Client: The target is the HxlR family transcriptional regulator from Pedobacter panaciterrae.

Target sequence: MTICDPNRRSLCPIDFTLTMLGDKWSLLLVRDLAFFGSKSYSDFLKSEEGISTNILADRLKSLQANDIITKSTDTDNKRKSVYQLSTKGIEIVPILIEMIRWAGKYDPQTAAPKEFLERLDTDTNEVIQEIKQSILSQKIPNI

Starting minibinder sequence: QRERERERNERILLTLKLLRKFRIYWYYPALKKLKKSKNKKSKKKAEAKFEEFKEEAERVFEKRERRLLQ

Predicted complex (target, then binder):
């Protein structure tokens, strides 16, 4: 995009991020794609947070429109949509990692395994690259 | 070259195992709450649901492993 949007409320990069990801659901969908191998609409519906079908459809549409995810059909089942992270979407992984680090420090009830948090403290960039590489190894090769 | 690729793949698999563990821990608190239930049918159903999620997490891991090692 080479044209500025004159209706933006702010040119702050944090506000840019909030516009795309700042609702309760969008980052959780990116999490499921990046960390947990979710690919399909039904995969996303299984998450513990319990996203509704209406909200899920809307958020997937928005993430696709913002070039964070891409949509294709499953090779084995042409009626089934498969989603994957775009290059722009994969670059959200460091943001998710830092959210986990911050929340792991302050939330005594966190589900993040202690070993994972320890690895994030000592090997943050290595974990990020390993996750990115795992996503790339899963992608359909037309990206 | 093959040695570096093998070492990289091993590190990726270790991270994926930690992420699988992370996913499984989400459902453990809900299962713990249901284990306090007096209703044996509800408790057995919750345990079956937890096993289903655990099996799904293992299937996803195995698929990611196969694609990584291709």
């Amino acid at each position: 995009m080479t044209i500025c949007d004159p209706n933006r409320r702010s040119l702050c990069p944090i506000d840019f991020t909030l516009t795309m990801l700042g609702d309760k659901w969008s980052l959780l969908l990116v999490r499921d794609l990046a960390f947990f191998g979710s690919k399909s609409y039904s995969d996303f519906l299984k998450s513990e947070e319990g996203i509704s079908t209406n909200i899920l459809a809307d958020r997937l549409k928005s993430l696709q429109a913002n070039d964070i995810i891409t949509k294709s059909t499953d090779t084995d089942n042409k009626r089934k949509s498969v989603y994957q992270l775009s290059t722009k979407g994969i670059e959200i992984v460091p943001i998710l990692i830092e959210m986990i680090r911050w929340a792991g420090k302050y939330d005594p009830q966190t589900a993040a395994p202690k070993e994972f948090l320890e690895r994030l403290d000592t090997d943050t960039n290595e974990v990020i690259q390993e996750i990115k590489q795992s996503i790339l190894s899963q992608k359909i090769p037309n990206i | 070259q093959r040695e570096r690729e093998r070492e990289r793949n091993e590190r990726i698999l270790l991270t994926l195992k930690l992420l699988r563990k992370f996913r499984i821990y989400w459902y453990y608190p809900a299962l713990k709450k249901l284990k306090k239930s007096k209703n044996k049918k509800s408790k057995k159903k919750a345990e079956a649901k937890f096993e289903e999620f655990k099996e799904e997490a293992e299937r996803v891991f195995e698929k990611r492993e196969r694609r990584l090692l291709q």

Consultant: Every structure and outcome discussed here is a model prediction, not an experimental result.

Client: Is the candidate with Y25N and R64M predicted to bind worse than the starting design?

Consultant: No, it's predicted to bind better, so it becomes the reference on which we build. On the binder's first helix, Tyr25 lies against target Ala111 and Pro113. The smaller Asn25 gives up Pro113 but adds a hydrogen bond to the Ala111 backbone. On the second helix, Met64 trades arginine's hydrogen bond to the target Phe35 backbone for packing against Gly37, and keeps the contacts with target Gln138. Binder Arg23 also loses its hydrogen bond to the target Phe36 backbone. The new contacts seem to outweigh the losses, though either swap could be responsible.

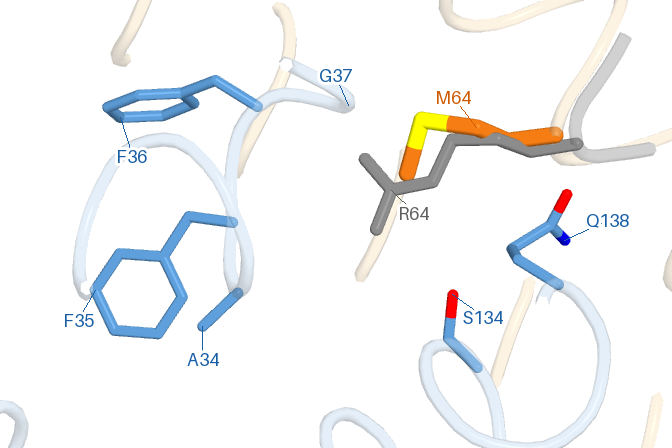
R64M near target Phe35, Gly37 and Gln138, with the old side chain in gray, the new one in orange and target residues in blue. Here and below, any dashes link polar atoms that lie close in one sampled model; the text goes by what most predictions agree on, which may be fewer bonds.

Client: Should I prioritize L19I with R23D when choosing which binders to make?

Consultant: No, deprioritize it; predicted binding falls sharply, and the model can't place the binder reliably. In the reference, binder Leu19 sits among target Phe35, Phe116 and Ile131, while binder Arg23 rests on target Phe36. Isoleucine branches closer to the backbone and may fit that hydrophobic patch poorly. Aspartate reverses the charge and lacks arginine's reach.

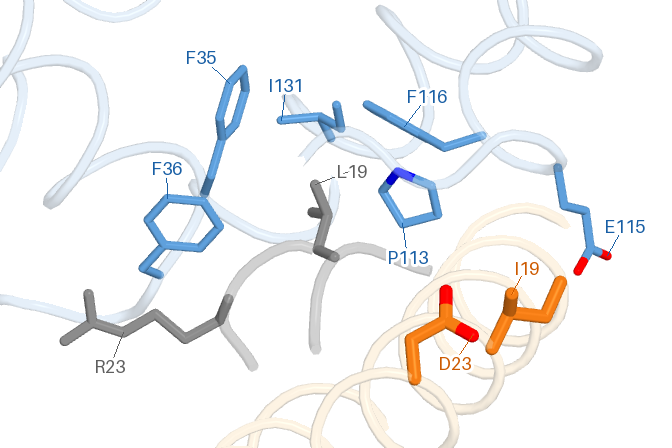
L19I and R23D overlaid on the reference pose, near target Phe35, Phe36, Phe116 and Ile131.

Client: What is the expected affinity change for R8F with L18I?

Consultant: A large predicted decrease, with no dependable bound structure. Binder Arg8 only grazes target Gln133, whereas binder Leu18 presses against target Glu115 and Phe116. That makes the altered branching at 18 a plausible culprit, but I can't separate it from R8F.

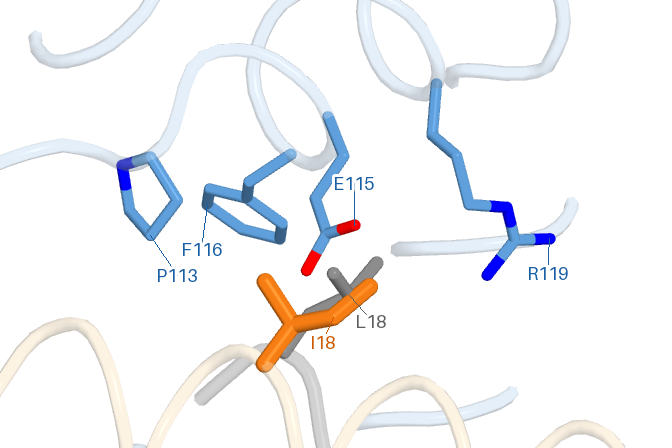
L18I beside target Glu115, Phe116 and Arg119.

Client: Is L16W with M64Y expected to bind worse than the reference?

Consultant: Yes, far worse in the prediction, and its placement is uncertain. Binder Leu16 hardly reaches target Ser134, and binder Met64 fits against target Gly37 and Gln138. Both become bulky, rigid rings, which may be hard to accommodate along this stretch of the target.

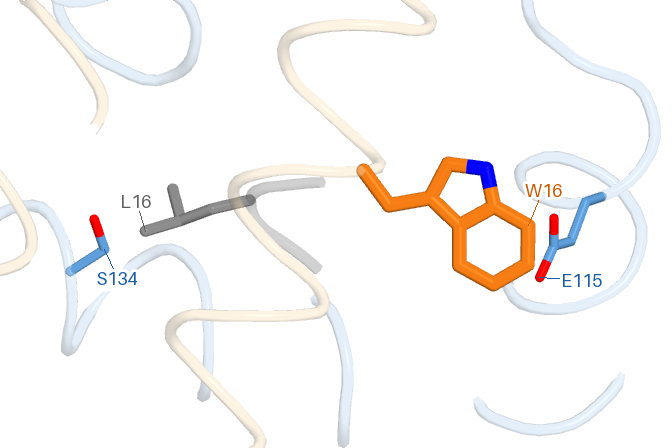
L16W overlaid on the reference pose, with target Glu115 and Ser134.

Client: Should I put I12F with E56L high on my list?

Consultant: No, modelled binding drops steeply, and no clear docking emerges. Binder Ile12 lies along target Glu130, Gln133 and Ser134, a helix surface that may not suit a phenyl ring. On the binder's second helix, Glu56 forms a salt bridge with target Lys46, which leucine cannot make. Either swap could be costly.

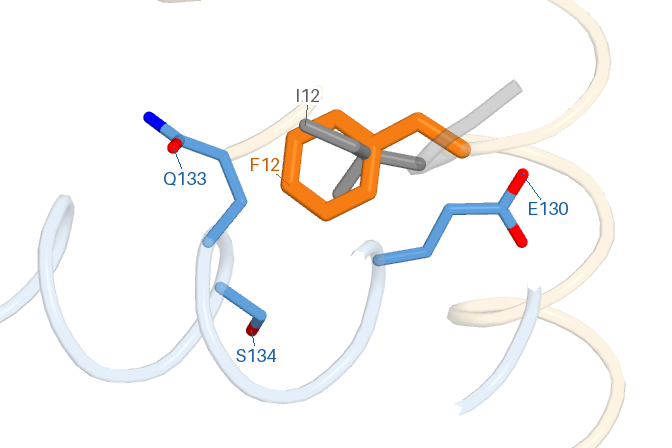
I12F beside target Glu130, Gln133 and Ser134.

Client: How is affinity expected to change with L16F and L68F?

Consultant: It's predicted to fall a long way. Both binder leucines only skim the target. Phe16 now reaches target Ile131, Ser134, Ile140 and Pro141, and Phe68 meets target Lys139. Other contacts appear too, but binder Phe22 loses target Phe36, binder Ile12 loses target Ser134, and the salt bridge to target Lys46 breaks. The rings may shift the binder away from a better fit, so added contact isn't necessarily a gain.

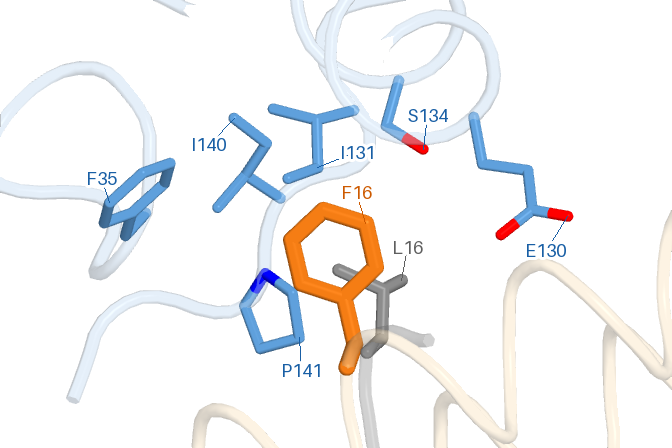
L16F among target Ile131, Ser134, Ile140 and Pro141.

Client: Is the R67M and L68V candidate predicted to be a weaker binder than the reference?

Consultant: No, it's predicted to be stronger, and it becomes the reference. Near the end of the binder's second helix, Met67 lies against target Gln138 as arginine did, and Val68, like the leucine, makes only glancing contact. Binder Leu19 gains target Phe36, while binder Met64 loses its backbone hydrogen bond to Gln138. Position 67 apparently needs no positive charge, but these small changes don't clearly explain the gain.

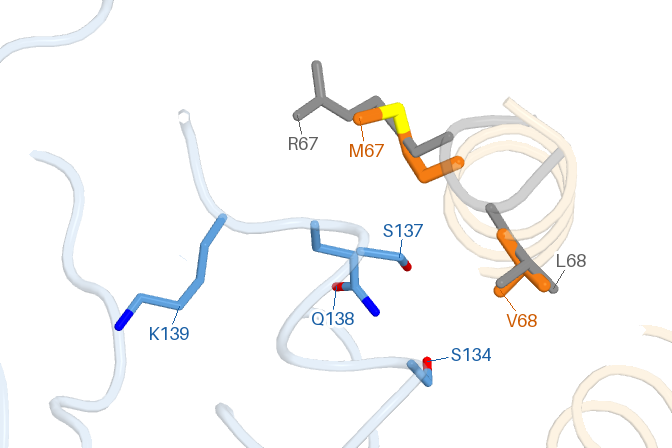
R67M and L68V near target Ser134, Ser137 and Gln138.

Client: Should I prioritize I12V with R23E?

Consultant: No, predicted binding is much weaker, without a trustworthy pose. Valine shortens the binder side chain that touches target Glu130. Glutamate puts a negative charge where binder Arg23 meets target Phe36, and aromatic faces generally prefer cations. Both are plausible costs.

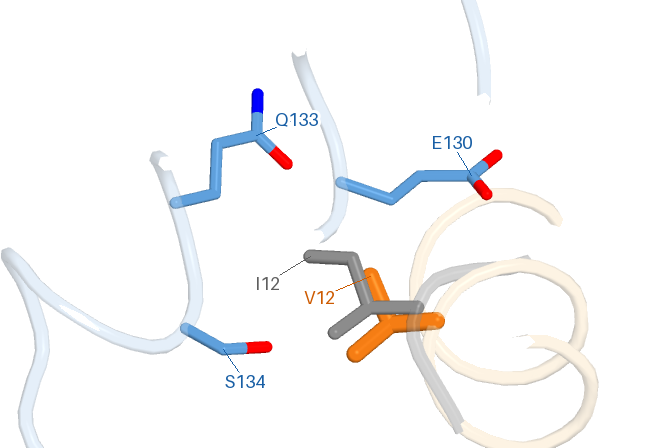
I12V beside target Glu130, Gln133 and Ser134.

Client: What affinity change should I expect from R8Y with L16M?

Consultant: A predicted decrease. Both marginal contacts become firmer, with binder Tyr8 against target Gln133 and binder Met16 against target Ser134. Meanwhile, binder Leu19 loses target Phe36. Extra packing on these polar residues seems to offer little, though the cause of the decline is unclear.

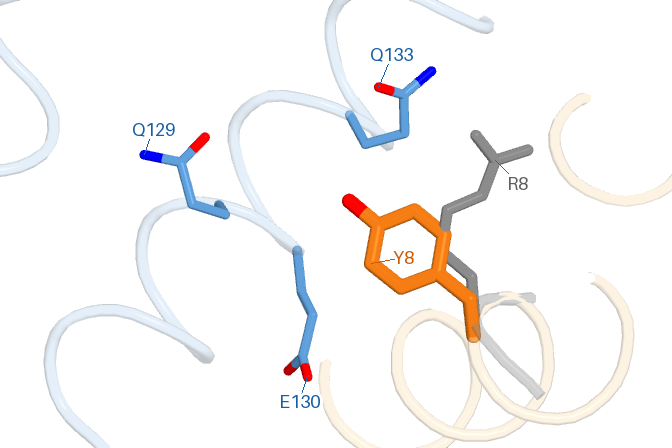
R8Y near target Gln129, Glu130 and Gln133.

Client: Does L19N with K63M bind worse than the reference in the model?

Consultant: Yes, it's predicted to be far worse, with no settled binding arrangement. Binder Lys63 has no consistent target partner, while binder Leu19 nestles among target Phe35, Phe36, Phe116 and Ile131. I suspect Asn19, since burying an amide without hydrogen-bond partners is costly.

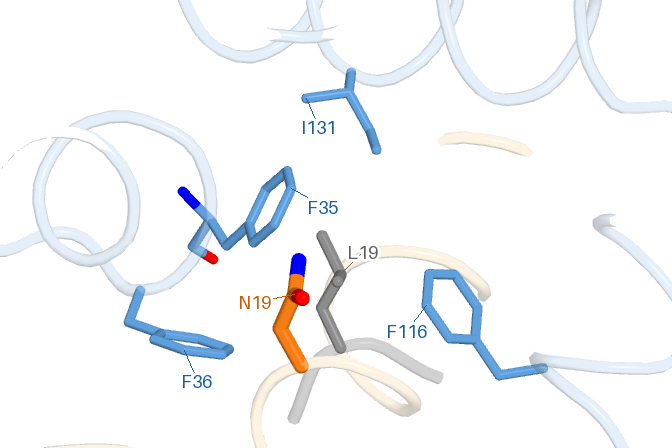
L19N overlaid on the reference pose, among target Phe35, Phe36, Phe116 and Ile131.

Client: Does L19R with K63L deserve priority?

Consultant: No, expected binding falls heavily, and again the complex is uncertain. In the reference arrangement, binder Arg19 would push a charge into the same hydrophobic cluster. That seems likelier to matter than losing binder Lys63, although this candidate and the previous one both change the two positions together.

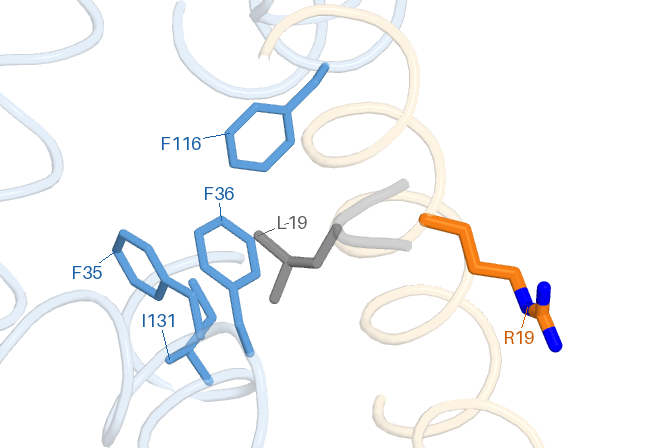
L19R overlaid on the reference pose, among target Phe35, Phe36, Phe116 and Ile131.

Client: What is the expected effect on affinity of R11Y with F22W?

Consultant: A large computed decrease, leaving no reliable pose to inspect. Tyrosine can't keep the salt bridge between binder Arg11 and target Glu130. Binder Phe22 is surrounded by target Phe36, Ala111, Ala112, Pro113 and Phe116, a pocket where tryptophan, though also aromatic, may be too large.

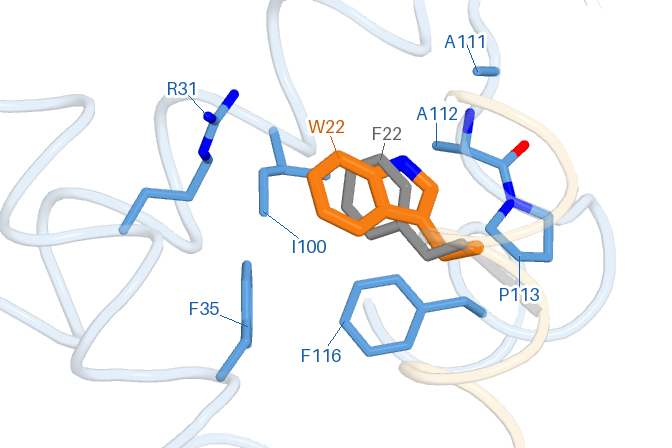
F22W among target Ala111, Ala112, Pro113 and Phe116.

Client: Is L16Q with F22K predicted to bind worse than the reference?

Consultant: Yes, much worse, and the model finds no convincing placement. Lysine replaces the binder's ring in that largely nonpolar pocket with a flexible, charged chain. That probably matters more than changing binder Leu16, which only brushes target Ser134, but the pair doesn't prove it.

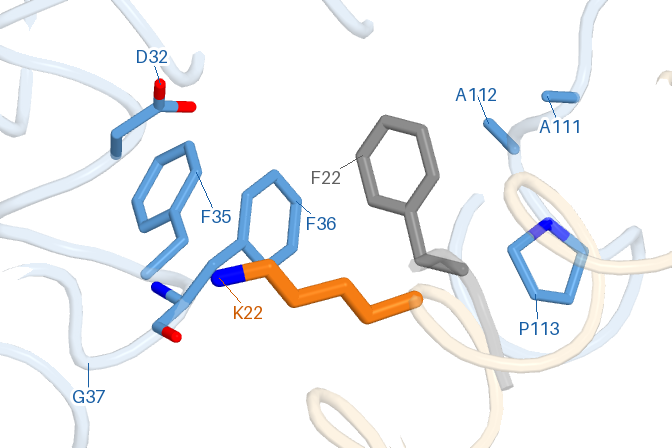
F22K overlaid on the reference pose, near target Phe36, Ala111, Ala112 and Pro113.

Client: Should I favor L16H with N25Y?

Consultant: No, predicted binding drops greatly, and the docking is unresolved. Restoring tyrosine removes the amide through which binder Asn25 hydrogen-bonds to the target Ala111 backbone. Yet the starting design docks with Tyr25, so the polar ring at binder position 16 may share the blame, despite leucine's scant target contact there.

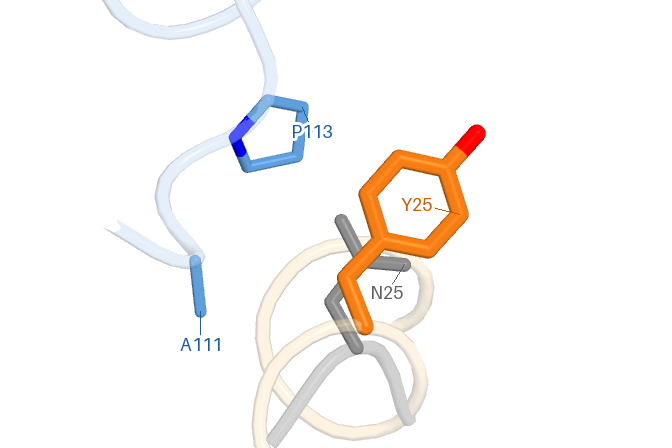
N25Y beside target Ala111 and Pro113.

Client: What happens to expected affinity with I12F and F22I?

Consultant: It's predicted to decrease sharply, with no well-defined complex. Ile22 keeps that binder position hydrophobic but lacks the flat ring that lies against target Phe36, Pro113 and Phe116, so shape may matter too. However, I12F, next to target Glu130, now appears in two poor candidates and could be damaging by itself.

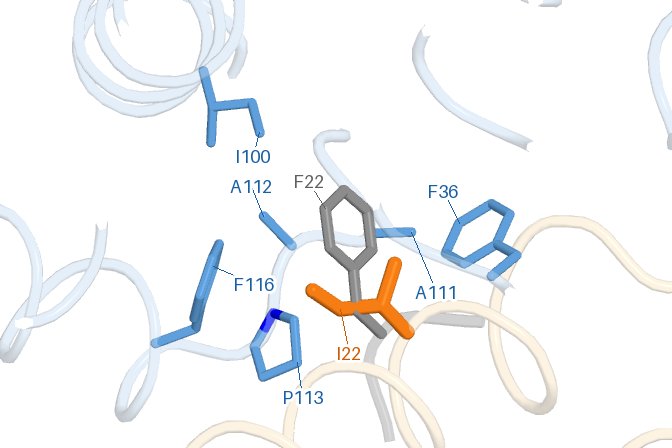
F22I among target Phe36, Ile100, Pro113 and Phe116.

Client: Is R8Q with W26M expected to bind worse than the reference?

Consultant: No, it's predicted to bind better, and both swaps join the reference. Binder Gln8 grazes target Gln133 just as arginine did. Binder Met26 keeps tryptophan's partners, target Arg31 and Phe36, while binder Leu19 loses its contact with Phe36. A slim, flexible methionine may settle there more easily, but the contacts don't show why this pair helps.

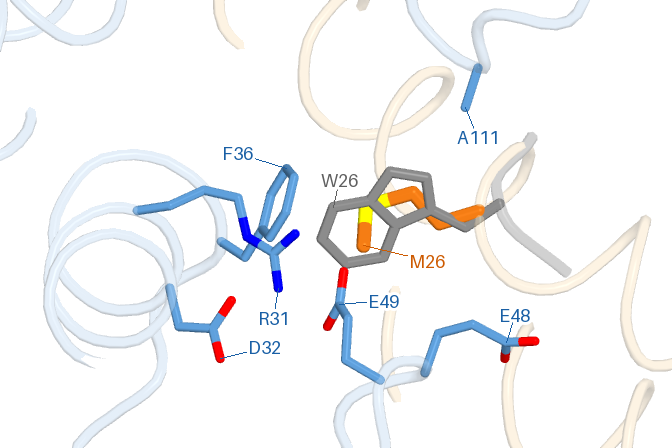
W26M near target Arg31, Phe36 and Glu48.

Client: Should I prioritize R23E with K63R?

Consultant: No, deprioritize it; predicted binding falls. Binder Glu23 still rests on target Phe36, and binder Arg63 only just reaches target Gly37 and Lys39. Binder Tyr27 gains contacts with target Lys46 and Glu48, and binder Leu16 with target Ser134, but binder Phe61 loses Phe36. Poorer interactions around that ring may be the cost. Since Glu23 docks here, I12V may have contributed to the larger drop earlier, though the two candidates differ elsewhere too.

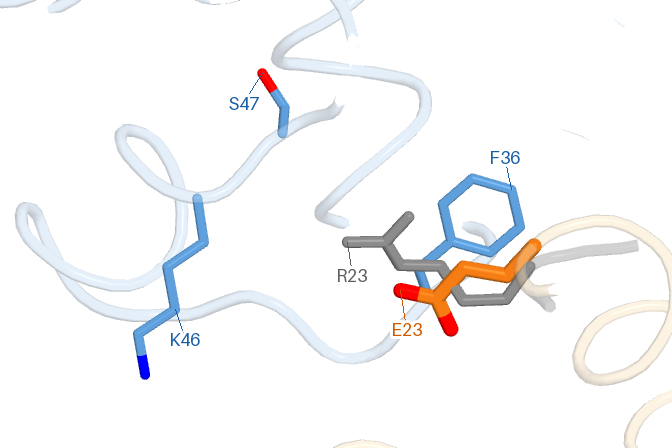
R23E near target Phe36, Lys46 and Ser47.

Client: What is the expected affinity change for R11F with L19Y?

Consultant: A large predicted decrease, with no credible bound arrangement. Phenylalanine removes binder Arg11's salt bridge to target Glu130. Tyrosine brings extra bulk and a hydroxyl to where binder Leu19 meets target Phe35, Phe116 and Ile131. Either could undermine the interface.

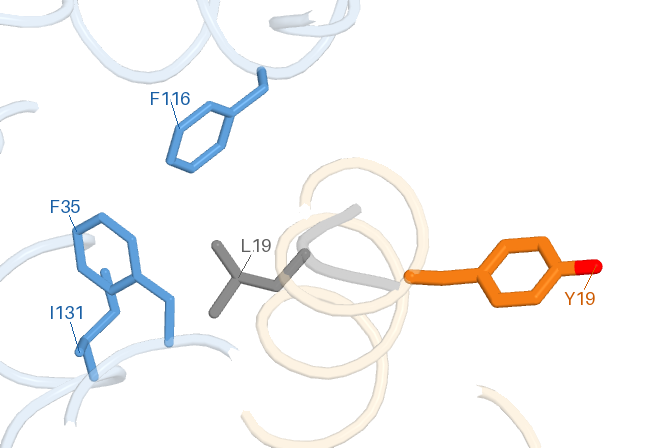
L19Y overlaid on the reference pose, among target Phe35, Phe116 and Ile131.

Client: Which design comes out best overall?

Consultant: The one carrying R8Q, Y25N, W26M, R64M, R67M and L68V. It's predicted to bind far better than the start, and its interface is modelled with confidence.

Final sequence: QREREREQNERILLTLKLLRKFRINMYYPALKKLKKSKNKKSKKKAEAKFEEFKEEAERVFEKMERMVLQ

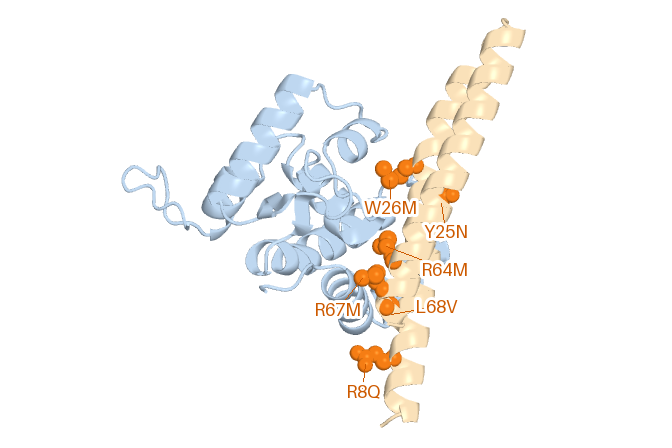
The whole final complex, with the target in pale blue, the binder in pale orange and side chains that differ from the start as orange spheres.

Client: So what does this target want from a binder?

Consultant: The predictions favor a closely fitted hydrophobic center on the binder's first helix. Leu19 meets target Phe35, Phe116 and Ile131, Leu18 meets target Glu115 and Phe116, and Phe22 fills the pocket between target Phe36, Phe116 and the Ala111 to Pro113 loop.

Around that center, they favor matched polar partners: binder Arg11 with target Glu130, binder Asn25 with the target Ala111 backbone, and binder Glu56 with target Lys46. Binder Thr15, never varied, hydrogen-bonds to target Arg119 and Glu130. They also favor keeping the binder's Ile12 and Arg23, with flexible methionines at 26, against target Arg31 and Phe36, and at 64 and 67, against target Gln138.

They disfavor charge, polarity, extra bulk or altered branching in the binder's center, an acidic residue at 23, aromatic rings at 8, 11, 12 or 16, and every replacement tried for Leu16. Because all swaps come in pairs, these preferences for single positions remain inferences.